# Tuning an antibody Fv against a PIN domain protein

The target was a PIN domain-containing protein from Actinomycetes: MSGTLVLDCEGMSGLVRRSPDITEWLAAAEAEDVRVVISSVTLVEARDPKVNQARFDYAVSRVNVIPPTEAIARRASRLLAGAGLHGHKYALDAIVAATALASPAPATVLTSDPEDLLMLCGPGVRIVKV

The starting binder was an antibody Fv: VH: EVQLVQSGAEVKKPGESLKISCKGSGYTSTPDIIGWVRQMPGKGLEWMGIILIATSNARYSPSFQGQVTISADKSITTAYLQWSSLKASDTAMYYCARVNTESANWYFDLWGQGTLVTVSS VL: DIVMTQTPLSSPVTLGQPASISCRSSQSLTFLGLLTYLSWLQQRPGQPPRLLIYEASNRASGVPDRFSGSGAGTDFTLKISRVEAEDVGVYYCMQTLQYPFTFGGGTKVEIK

The predicted pose of the binder on its target:
């Protein structure tokens, strides 16, 4: 089985805090050798100053960090335009969506905000609320 | 109650254009994803493609890419399936169906009544 | 493309007796052991398809409990514990794991 599991900011924060739902998803992905992916912008957005560095670094070590290439950024811009969403408010969601769309299928995004991600990703990505 | 209501049966000649519709009625959650399915006479079901109505973002089965156009008008919660030049082999029943996206699973939970398209000389 | 193979092609059944329909996929439909992208549809004569089972084993709203689904990975089964006259029709399995979405070839259930 191949495929990609993508964490948005809330998904990554849950991993850092060891939320039961996210922990189960990650354990399953590791057991089945499914890539777990975040955008590198999520490293910035998900950082909680109340969490020590070693805990954060451990969580990051369990995922694959994908930079927002120019191709990803241009796609994110088109997704925002297509969804009628303002970039200054939804830029990070759009980058996550573009990252998921560029990932090996089937791609699944774990998010606390499934409506926005579905609008941005369209029918090409599966969205799971966590 | 939520329903998908499709446009009526069509009888056409080869080479003619056609656009059939699938309209959501009742209350619906947004965003809606609508799929199109073909059933040739006496045959099984074939997935043609899907569309997110709110953005008109569509995906096609490779077998139908370039053969049809899937579009939407979000102001009336309607999806369309369109041919620029019909062939006799397009004679079939066409269904629209809604993808349920409220859970982690994707499945077609609501089906339209079907539109029979007959293309003959 | 994921190939979906149904057996049997036709299932004539005595009224009140069980029916069992098999669906096999060319690759696993269970993502991460957590999500199974397998549905069962019923199409009665002259009617549109109707969802019976989602995620391999969950009955859709309004579906009688004589219908049950089971399986994971590549092997799935739909069972009707006691076939009634209204169960006549064609049953399809469908995968929604990846594009293009694909259906099994169908199994016709009929009363003999």

Every complex described here was modeled, and every binding outcome is a prediction drawn from those models rather than a measurement. Binder residues carry H: for the heavy chain or L: for the light chain, while target residues have no prefix. Numbering runs sequentially along each chain.

The site had two main parts. The heavy chain covered a helix bearing Glu115, Leu118 and Met119, along with the following loop at Pro123. CDR-L1 lay against a largely nonpolar patch around Trp25, Ala28 and Val34. Both chains reached Arg126, on a strand of the target. Each trial was compared with the best variant so far, called the working design, which was initially the starting Fv.

## Trial 1: L:p.Tyr99Asn

L:Tyr99 in CDR-L3 rested against Pro123 and hydrogen-bonded to its backbone. With asparagine there, the prediction was about level, and the working design stayed unchanged.

The shorter side chain had no steady target contact, and L:Leu32 lost touch with Ala29. The contacts do not explain why these losses cost so little.

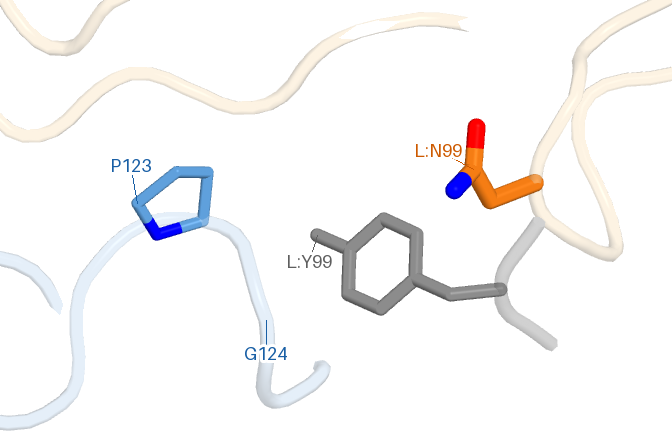
L:p.Tyr99Asn beside Pro123 and Gly124, with the old side chain in gray, the new one in orange and target residues in blue. These views use one predicted model apiece and draw its polar contacts as dashes; the text follows the consensus of the predictions, so the two can differ.

## Trial 2: L:p.Leu32Phe

L:Leu32 in CDR-L1 sat among Trp25, Ala28, Ala29, Glu32 and Val34. Phenylalanine came out behind in the prediction and was dropped.

The ring kept Trp25 and Val34 and reached Leu5, but gave up the other helix contacts. H:Ala54 also lost Met119. A branched aliphatic side chain probably fitted this helix face better than a flat ring.

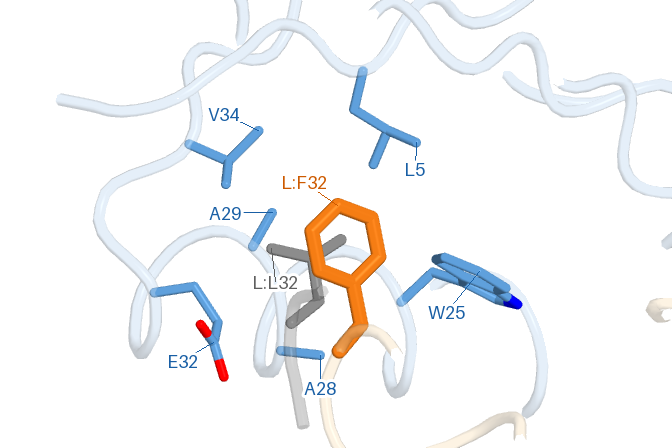
L:p.Leu32Phe with Leu5, Trp25, Ala28, Ala29, Glu32 and Val34.

## Trial 3: H:p.Trp106Tyr + L:p.Tyr37Phe

H:Trp106 in CDR-H3 spanned Leu118, Pro123 and Arg126, and L:Tyr37 in CDR-L1 also touched Arg126. Changing them to tyrosine and phenylalanine, respectively, brought a predicted loss, so neither mutation was kept.

H:Tyr106 only grazed Leu118, L:Phe37 had no lasting contact, and H:Pro31 lost Met119. Thinner packing around Arg126 may have been responsible, though the two mutations' effects cannot be separated.

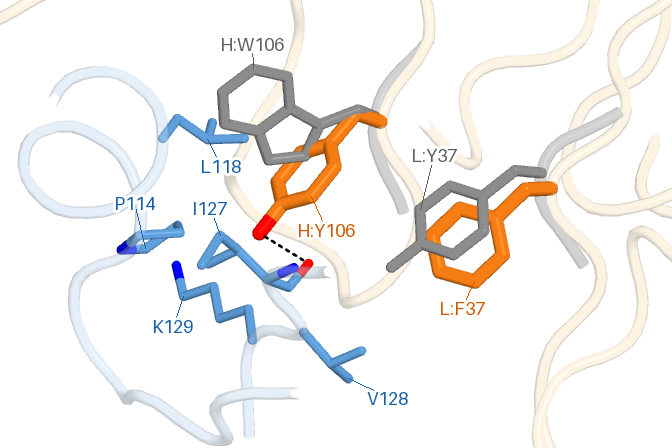
H:p.Trp106Tyr + L:p.Tyr37Phe near Pro114, Leu118, Ile127, Val128 and Lys129, with the old binder laid onto the new pose.

## Trial 4: H:p.Thr55Ser

H:Thr55 in CDR-H2 nestled against Gly82, Ala83 and Met119. Serine came out far behind in the prediction, and threonine stayed.

The variant could not be placed reliably on the target. Serine retains the hydroxyl but lacks threonine's methyl group, which suggests that the methyl filled a small nonpolar space or helped hold the loop's shape.

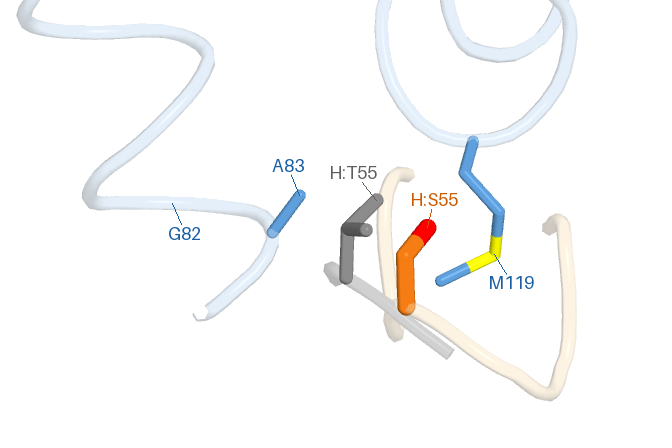
H:p.Thr55Ser with Gly82, Ala83 and Met119.

## Trial 5: H:p.Trp106Asp

Aspartate alone replaced H:Trp106, whose indole lay across Leu118, Pro123 and Arg126. The predicted loss was large, and the mutation was discarded.

No dependable pose emerged. An acid near Arg126 might look attractive, but any charge pairing apparently could not replace a broad ring spanning nonpolar surface.

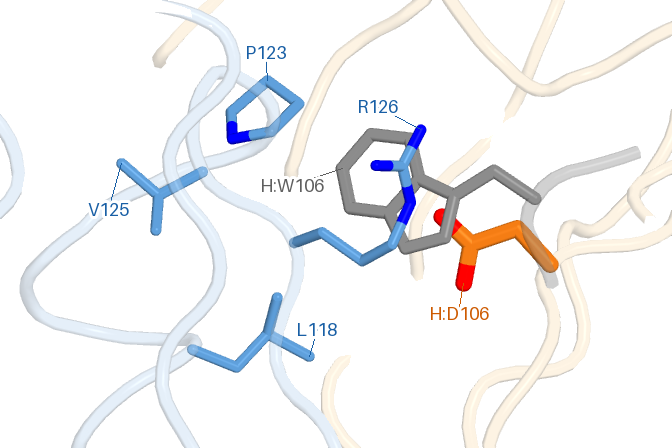
H:p.Trp106Asp with Leu118, Pro123, Val125 and Arg126.

## Trial 6: L:p.Gln98Asn

L:Gln98 in CDR-L3 only brushed Arg126. Shortening it to asparagine left the prediction essentially unchanged, so glutamine remained.

Asparagine made a similarly faint contact with Pro106. Neither amide seemed to contribute much to the interface.

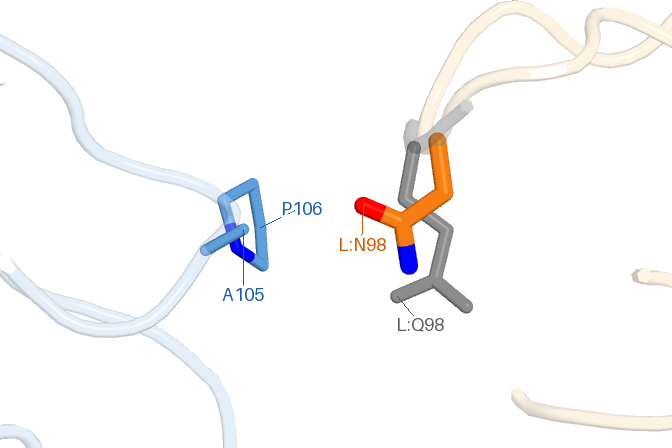
L:p.Gln98Asn beside Ala105 and Pro106.

## Trial 7: H:p.Asn57Val

H:Asn57 in CDR-H2 leaned on Pro123. Valine produced a predicted loss and was set aside.

It still touched Pro123, so the contacts offer no explanation. The loop may have favored a polar side chain, or accommodated branching near its backbone poorly.

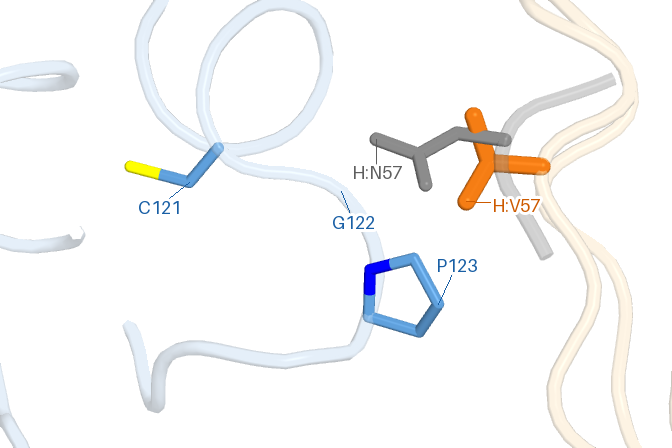
H:p.Asn57Val with Cys121, Gly122 and Pro123.

## Trial 8: L:p.Leu32Asn + L:p.Tyr37Glu

Asparagine replaced L:Leu32 on the patch around Trp25 and Val34, while glutamate replaced L:Tyr37 against Arg126. The pair fell far behind in the prediction and was not carried forward.

The modeled binding arrangement was too uncertain to interpret. Both mutations exchanged packing surface for strongly hydrated groups, which are costly to bury, and either or both could have caused the loss.

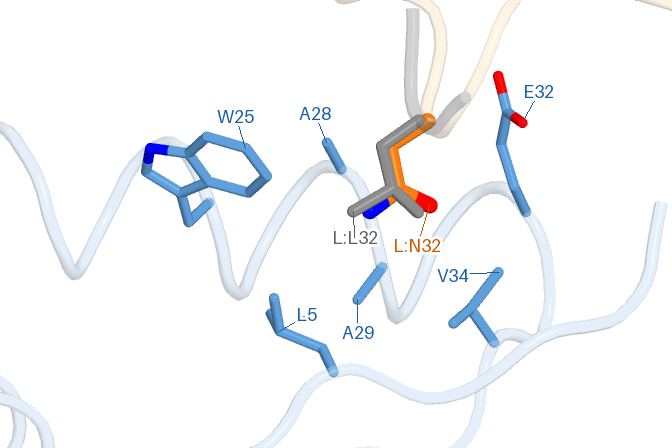
L:p.Leu32Asn near Leu5, Trp25, Ala28, Ala29, Glu32 and Val34, with the variant laid onto the earlier design's pose.

## Trial 9: L:p.Phe31Trp

L:Phe31 in CDR-L1 contacted Trp25 and Thr108. Tryptophan came out ahead in the prediction and entered the working design.

The larger ring kept both contacts and added Val34. Elsewhere, H:Ala104 gained packing and a backbone hydrogen bond with Arg126, while L:Leu32 lost Ala29. Wider nonpolar coverage probably helped, perhaps together with better seating of CDR-H3.

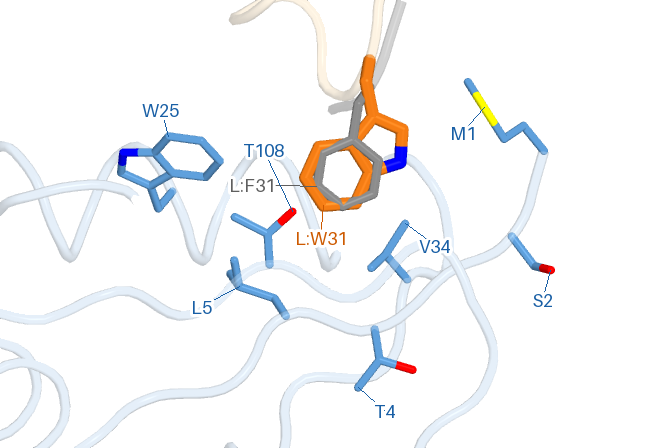
L:p.Phe31Trp with Met1, Ser2, Thr4, Leu5, Trp25, Val34 and Thr108.

## Trial 10: H:p.Arg59Asn

In the updated working design, H:Arg59 of CDR-H2 lay against Pro123. A predicted loss followed its replacement by asparagine, so arginine was retained.

Asparagine made no persistent target contact, and H:Ala104 lost its packing against Arg126. Arginine's length may have mattered more than its charge, since its partner was an uncharged proline.

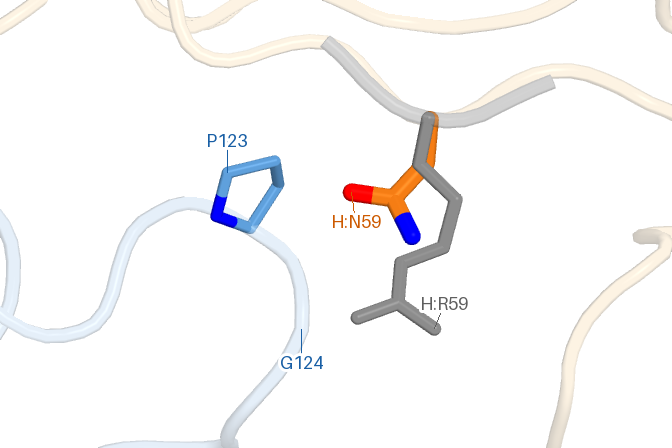
H:p.Arg59Asn beside Pro123 and Gly124.

## Trial 11: H:p.Trp106Tyr + L:p.Leu32Arg

H:Trp106 now touched Pro123 and Arg126, while L:Leu32 met Trp25, Ala28, Glu32 and Val34. Substituting tyrosine and arginine, respectively, gave a large predicted loss, and the working design stood.

Modeling yielded no trustworthy pose. Arginine could in principle pair with Glu32, but it may instead have forced a charge onto a mostly nonpolar patch. H:Tyr106 had accompanied a smaller loss in trial 3, although the different partner mutation and background prevent assigning blame.

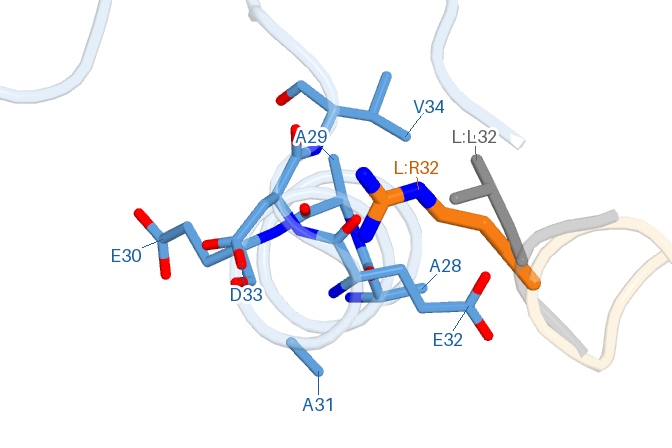
L:p.Leu32Arg beside target residues Ala28 through Val34, with the variant laid onto the earlier design's pose.

## Trial 12: L:p.Leu34Phe

L:Leu34 in CDR-L1 touched Glu24 and Trp25. Phenylalanine delivered a predicted gain and joined L:Trp31 in the working design.

The new ring lay on Trp25 and Ala28. L:Trp31 exchanged Trp25 for Gly3 and Thr4, L:Leu32 lost Glu32, and H:Ile33 gained Pro123. Aromatic packing against Trp25 plausibly helped while letting L:Trp31 settle toward the target's N-terminus. The same substitution had fallen behind just two positions away, so residue type alone was a poor guide.

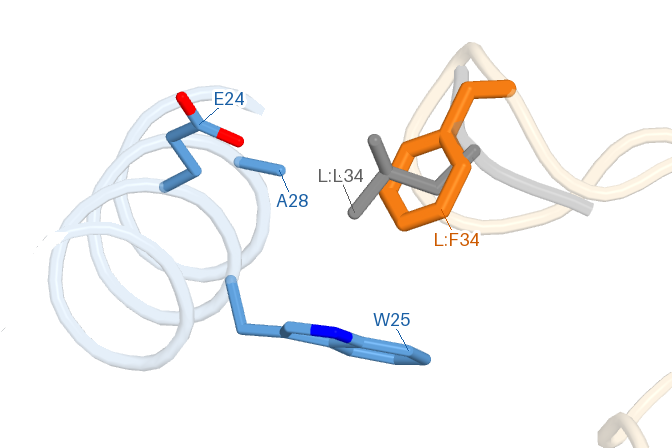
L:p.Leu34Phe with Glu24, Trp25 and Ala28.

## Trial 13: H:p.Pro31Leu + L:p.Gln98Leu

H:Pro31 in CDR-H1 contacted Glu115, Leu118 and Met119, whereas L:Gln98 had no steady partner. With leucine at both positions, the variant came out ahead in the prediction and became the working design.

H:Leu31 kept proline's partners, L:Leu98 settled against Ala105 and Pro106, and H:Leu52 gained Leu118 and Gly122. A nonpolar side chain may have suited the Ala105 and Pro106 loop better than either amide did. Neither leucine was tested alone, however, so the credit belongs to the pair.

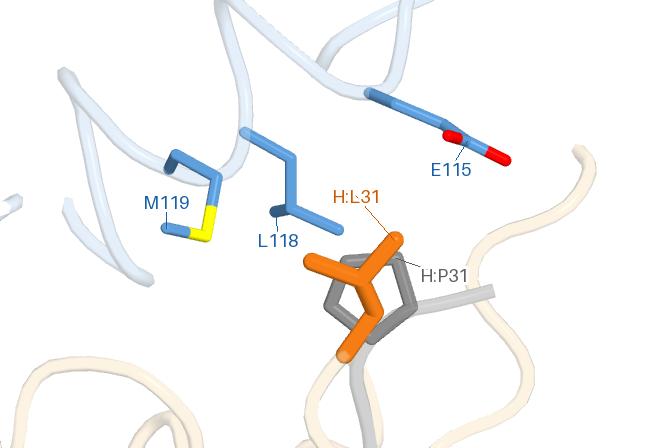
H:p.Pro31Leu with Glu115, Leu118 and Met119.

## Trial 14: H:p.Leu52Tyr

H:Leu52 in CDR-H2 rested on Leu118 and Gly122. The prediction put tyrosine behind, and leucine stayed.

Tyrosine retained both contacts and added Met119, but H:Arg59 lost Pro123 and Gly124. The bulkier ring may have gained its extra contact at its neighbor's expense.

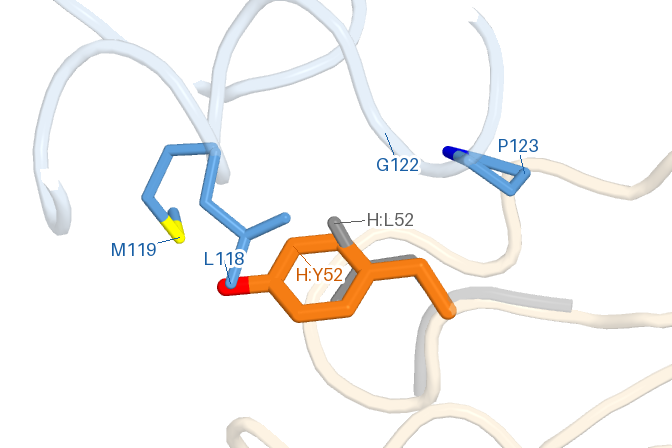
H:p.Leu52Tyr with Leu118, Met119, Gly122 and Pro123.

## The final design

The best design was that of trial 13, carrying H:p.Pro31Leu + L:p.Phe31Trp + L:p.Leu34Phe + L:p.Gln98Leu. It came out far ahead of the starting Fv in the prediction, and its interface was modeled with confidence.

Its sequence was: VH: EVQLVQSGAEVKKPGESLKISCKGSGYTSTLDIIGWVRQMPGKGLEWMGIILIATSNARYSPSFQGQVTISADKSITTAYLQWSSLKASDTAMYYCARVNTESANWYFDLWGQGTLVTVSS VL: DIVMTQTPLSSPVTLGQPASISCRSSQSLTWLGFLTYLSWLQQRPGQPPRLLIYEASNRASGVPDRFSGSGAGTDFTLKISRVEAEDVGVYYCMQTLLYPFTFGGGTKVEIK

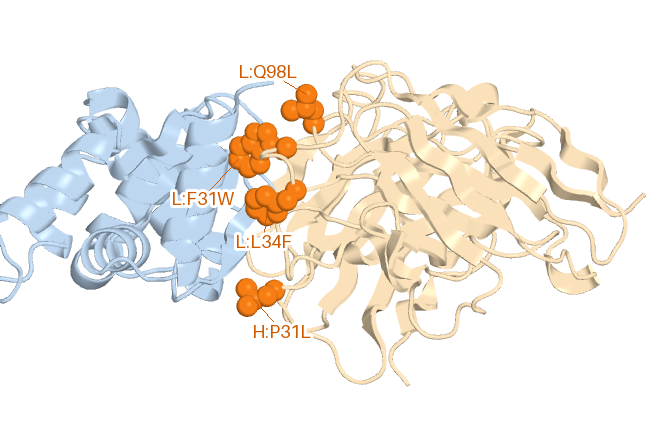
The whole final complex, with the target in pale blue, the binder in pale orange and side chains that differ from the start as orange spheres.

## What this target wants from a binder

On the light chain, the predictions favored hydrophobic side chains matched to the local shape. These were tryptophan at L:31 near the target's N-terminus and Val34, leucine at L:32 against the Trp25 helix, and phenylalanine at L:34 over Trp25 and Ala28. Leucine at L:98, facing Ala105 and Pro106, was favored jointly with leucine at H:31 on the Leu118 helix.

On the heavy chain, they favored keeping a broad tryptophan ring at H:106 across Pro123 and Arg126, and threonine with its methyl group at H:55 against Ala83 and Met119. Around the Pro123 loop, leucine at H:52, asparagine at H:57 and a long arginine at H:59 each outranked the alternative tried. Arg126 also formed hydrogen bonds with the backbones of H:Ala104 and L:Thr96.

The predictions argued most strongly against serine at H:55, aspartate at H:106 and the combinations that put a polar or charged residue at L:32. They also disfavored the aromatic rings tried at L:32 and H:52, where added bulk appeared to disturb existing packing.